# Substitutions in an antibody Fv directed at ribosomal protein L17

A lone proline sits among the lysine-rich helices and loops that form this site on 50S ribosomal protein L17 from the Parcubacteria group. Every structure and binding outcome described here comes from computation, and none from experiment.

Target sequence: MKRGNIPKFGRTMDRRSAMHKALATALIEHGRIKTTEAKGKALVKFMSKLTRQAKKETISSKRELAKILGDKAIKQLATIMPKLSLKGGCVRLIRLGQRKSDAASMVFVELIENSVK

Starting Fv: VH: DVQLQESGPSLVKPSQTLSLTCSVTGDSVSKNAWSWIRKFPGNRLEYMGYVAYDGGARYNPSLKSRISITRDTSKNQYYLDLNSVTTEDTATYYCANALLQYWGQGTLVTVSA VL: DIVLTQSPATLSVTPGNSVSLSCRASQSISTFLHWYQQKSHESPRLLIKFANELVSGIPSRFSGSGSGTDFTLSINSVETEDFGMYFCQQLGGLPTTFGGGTKLEIK

Numbering is sequential along each chain. H: and L: mark the binder's heavy and light chains, and unprefixed residues belong to the target. Each candidate is built on, and compared with, the running best.

## L:S30->D

L:S30, in CDR-L1, has no stable contact with the target. Aspartate here is predicted to be beneficial, and the candidate becomes the running best. L:D30 rests against I59 and forms a salt bridge with R63, which also gains a hydrogen bond from L:S28. Charge pairing probably explains the improvement.

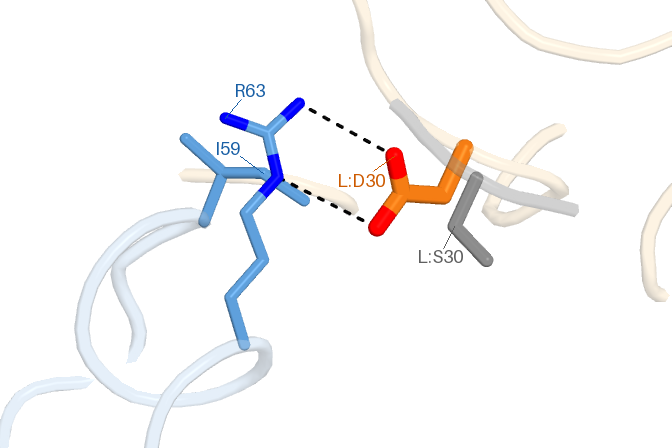
L:S30->D beside I59 and R63, with the old side chain gray, the new one orange and target residues blue. Throughout, dashed lines are the polar contacts of just the one model drawn; some don't hold up in repeat predictions, and the text doesn't count them.

## H:N32->E

H:N32, in CDR-H1, grazes K83 and S115. Predicted affinity is lower with glutamate. Despite the nearby lysine, it finds no lasting partner, and the distant L:D30 salt bridge disappears, suggesting a wider disturbance.

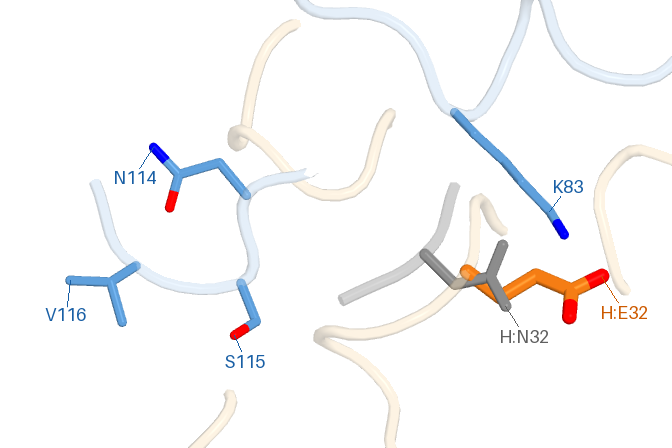
H:N32->E with K83, N114, S115 and V116.

## H:D27->K

H:D27, also in CDR-H1, makes no persistent target contact. The charge reversal is computed to be unfavorable. Lysine likewise stays out of contact, so the contacts offer no explanation, although added positive charge may suit this basic target poorly.

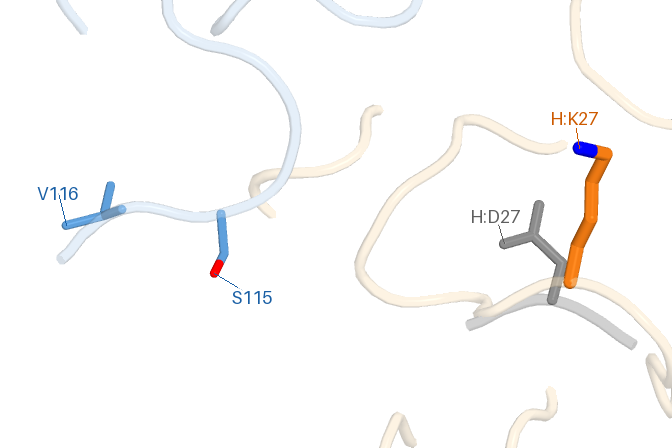
H:D27->K with S115 and V116.

## L:F32->E

The CDR-L1 ring of L:F32 lies against I59, K62 and I74. Glutamate is predicted to be neutral and is not retained. The Fv adopts a different pose, with L:E32 forming a salt bridge to K34, so the result does not show that the original interface can spare the ring.

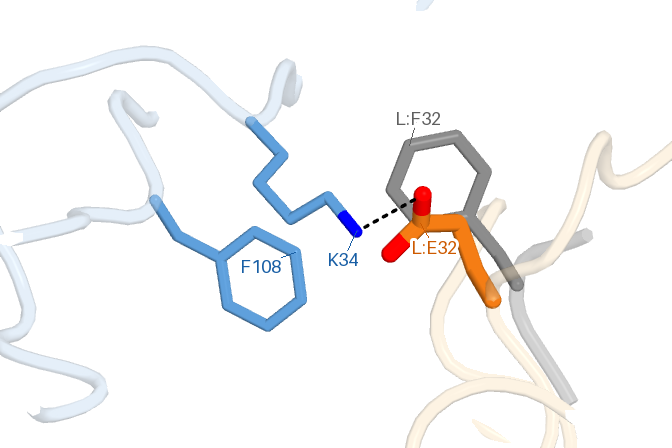
L:F32->E with K34 and F108, the old binder superimposed on the new pose.

## L:G93->W

L:G93, in CDR-L3, only brushes E57, T58 and I59. Tryptophan is predicted to be severely damaging. No reliable complex emerges, plausibly because the indole is too large for a loop lying so close to the target.

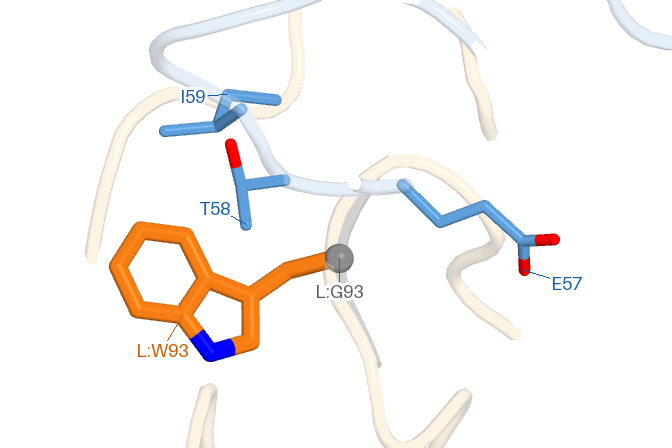
L:G93->W with E57, T58 and I59.

## L:T31->L

L:T31, in CDR-L1, makes marginal contact with K75. Leucine is predicted to be tolerated, without displacing the running best. It packs against D71 and K75, but L:S28 and L:D30 lose their side-chain bonds to R63, and these changes may cancel.

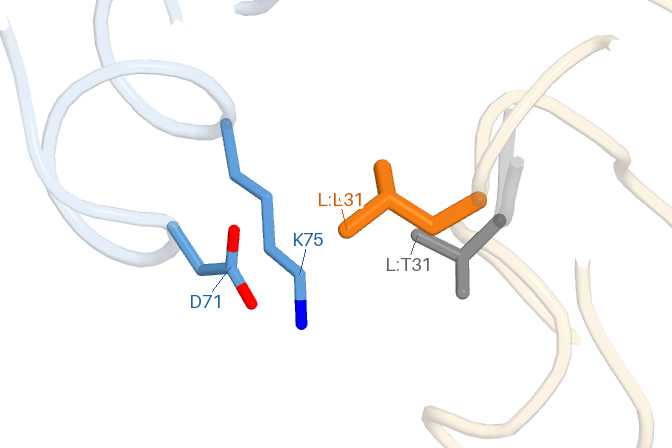
L:T31->L with D71 and K75.

## H:A52->L

H:A52, in CDR-H2, touches L86. Its replacement by leucine is predicted to be deleterious. The new side chain still meets L86, while H:Y50 loses that contact and H:Y53 leaves K83 and L84, gaining a hydrogen bond to S85. Branched, nonpolar bulk seems to displace its neighbors for little return.

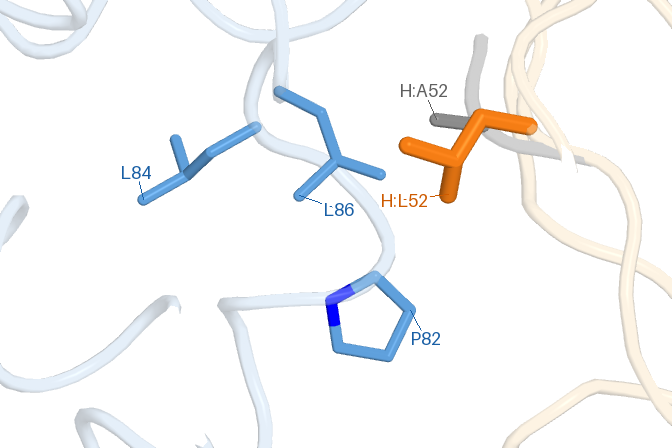
H:A52->L with P82, L84 and L86.

## H:Y50->F

H:Y50, in CDR-H2, hydrogen-bonds to E57 and packs against P82 and L86. Without its hydroxyl, predicted affinity is lower. Phenylalanine preserves the packing but cannot bond to E57, which is the likeliest source of the loss.

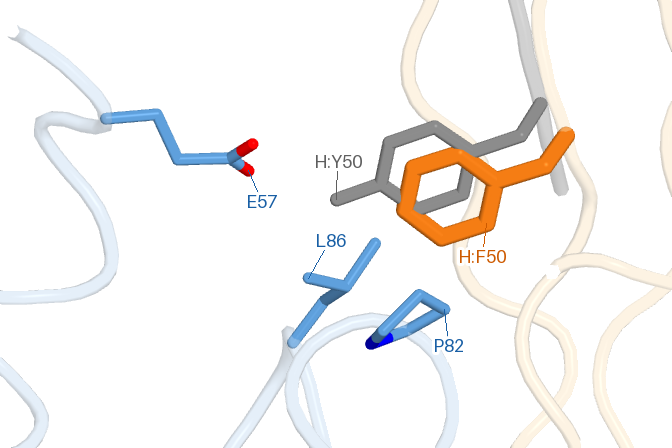
H:Y50->F with E57, P82 and L86.

## L:S28->G

L:S28, in CDR-L1, hydrogen-bonds to R63 through both backbone and side chain. Glycine leaves predicted affinity essentially unchanged, and serine stays. The backbone bond survives, suggesting that the hydroxyl contributes little.

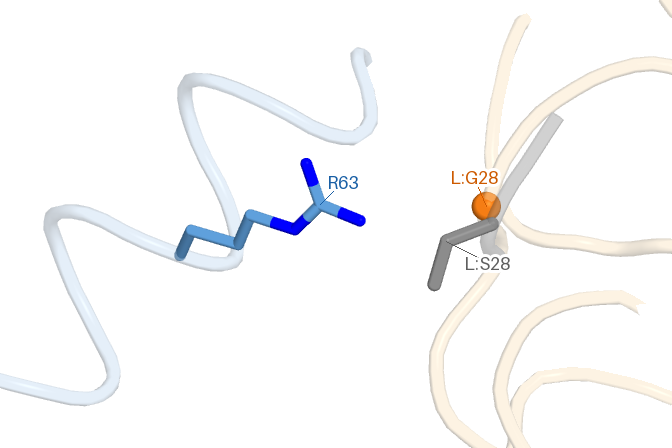
L:S28->G with R63.

## L:F50->Q

L:F50, in CDR-L2, leans on K75. Glutamine is computed to be strongly unfavorable. The complex can no longer be modelled with confidence, perhaps because a flexible amide cannot replace the broad surface that the ring offers the lysine's aliphatic stem.

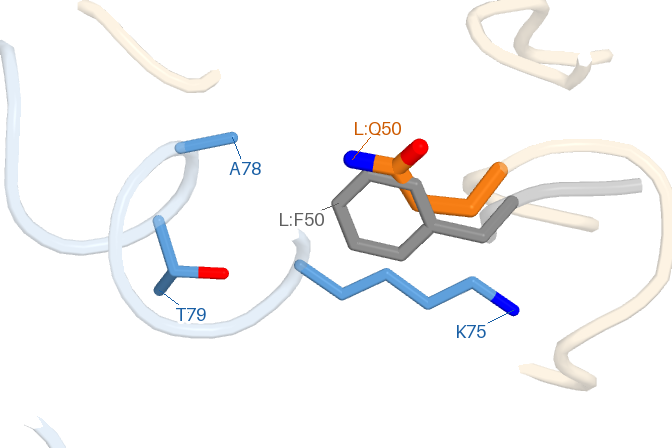
L:F50->Q with K75, A78 and T79.

## L:G92->H

The backbone of L:G92, in CDR-L3, hydrogen-bonds to the I59 backbone and to K62. With histidine, predicted affinity is far lower. No dependable binding mode remains; the imidazole may crowd this close approach, or the loop may need a conformation that favors glycine.

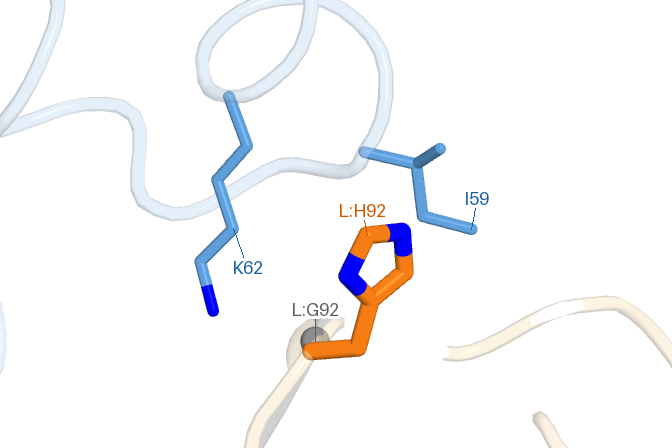
L:G92->H with I59 and K62.

## H:G55->L

H:G55, in CDR-H2, lies at the fringe of K87. The substitution is predicted to be neutral and is set aside. Leucine reaches L86, but H:A52 loses its contact there and H:Y53 releases K83 and L84, an apparently even exchange.

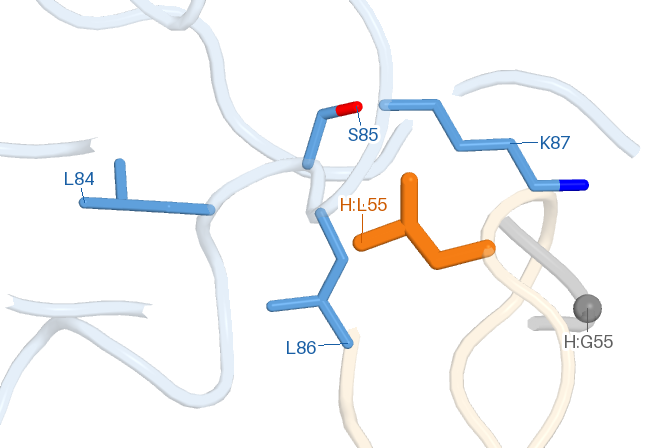
H:G55->L with L84, S85, L86 and K87, the old binder superimposed on the new pose.

## L:G93->T

L:G93 still only skims E57, T58 and I59. Threonine is predicted to be advantageous and joins L:D30 in the running best. It packs against T58 and hydrogen-bonds to the I59 backbone, although L:S28 loses its backbone bond to R63. A compact polar side chain appears to fit where tryptophan does not.

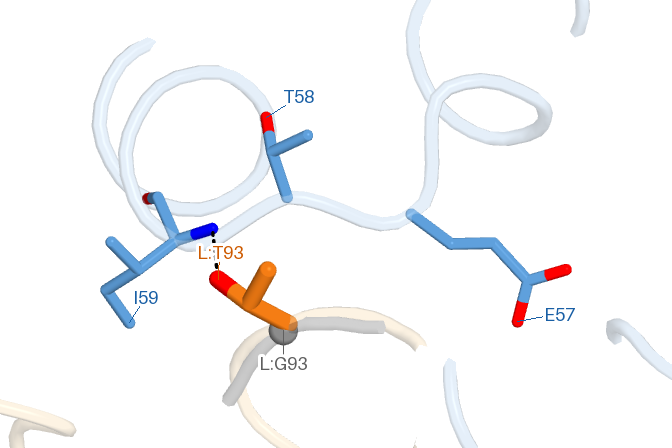
L:G93->T with E57, T58 and I59.

## H:N32->R

In the running best, H:N32 lightly touches K83. Arginine is predicted to be deleterious. It makes only glancing contact with N114 and K117, and L:D30 loses packing against R63. Since glutamate also fares worse, side-chain length may matter more here than the sign of the charge.

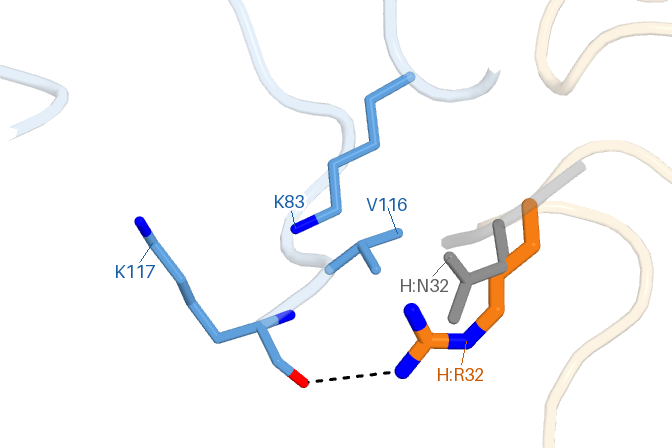
H:N32->R with K83, V116 and K117.

## H:A52->Q

H:A52 again has L86 as its only partner. Predicted affinity is higher with glutamine, which is carried forward. It hydrogen-bonds to the backbone of P82, L84 and L86 and packs against S85 and L86, while H:N32 gains a hydrogen bond to K83. As with leucine, H:Y50 leaves L86 and H:Y53 leaves K83, but the amide's bonds probably more than repay that cost.

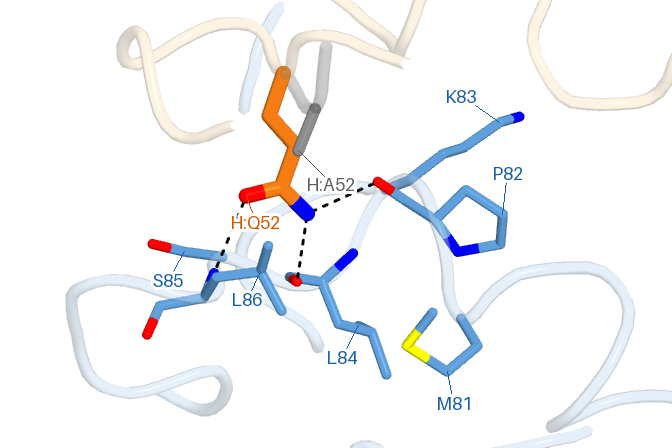
H:A52->Q with target residues M81 through L86.

## The final design

The best design overall carries L:S30->D + L:G93->T + H:A52->Q. Its interface is modelled with confidence, and its predicted affinity is much higher than that of the starting Fv.

Final Fv: VH: DVQLQESGPSLVKPSQTLSLTCSVTGDSVSKNAWSWIRKFPGNRLEYMGYVQYDGGARYNPSLKSRISITRDTSKNQYYLDLNSVTTEDTATYYCANALLQYWGQGTLVTVSA VL: DIVLTQSPATLSVTPGNSVSLSCRASQSIDTFLHWYQQKSHESPRLLIKFANELVSGIPSRFSGSGSGTDFTLSINSVETEDFGMYFCQQLGTLPTTFGGGTKLEIK

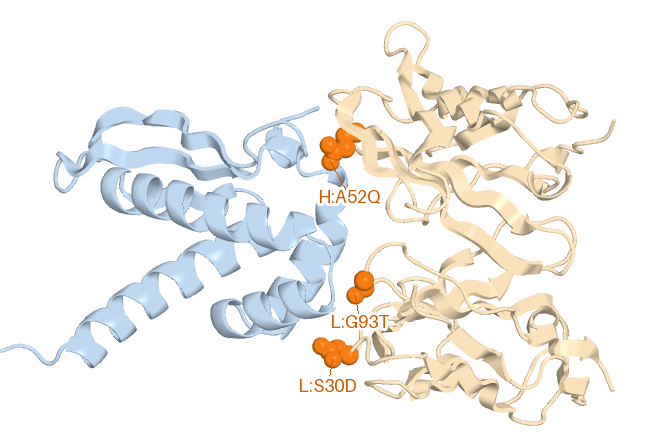
The whole final complex, with the target pale blue, the binder pale orange and side chains that differ from the start as orange spheres.

## What the target asks of a binder

Along the stretch from E57 to R63, the predictions favor precisely placed polar groups: an acid at L:30 for R63, a small hydroxyl-bearing residue at L:93 for the I59 backbone, and tyrosine at H:50, which engages E57 alongside H:R58. Glycine at L:92 keeps CDR-L3 close to this stretch. From P82 to L86, they favor an amide at H:52 that can bond to the target's backbone, with asparagine retained at H:32.

Aromatic rings cover the helical surface between these regions. Phenylalanine is favored at L:50 against K75, while the ring at L:32 appears to help set the pose.

The predictions disfavor bulky rings at L:92 and L:93, leucine at H:52, long charged residues at H:32 and lysine at H:27. Extra hydrophobic contact at L:31 or H:55 brings no computed gain. Each predicted improvement instead comes from a substitution that adds a salt bridge or hydrogen bonding to a nearby target group.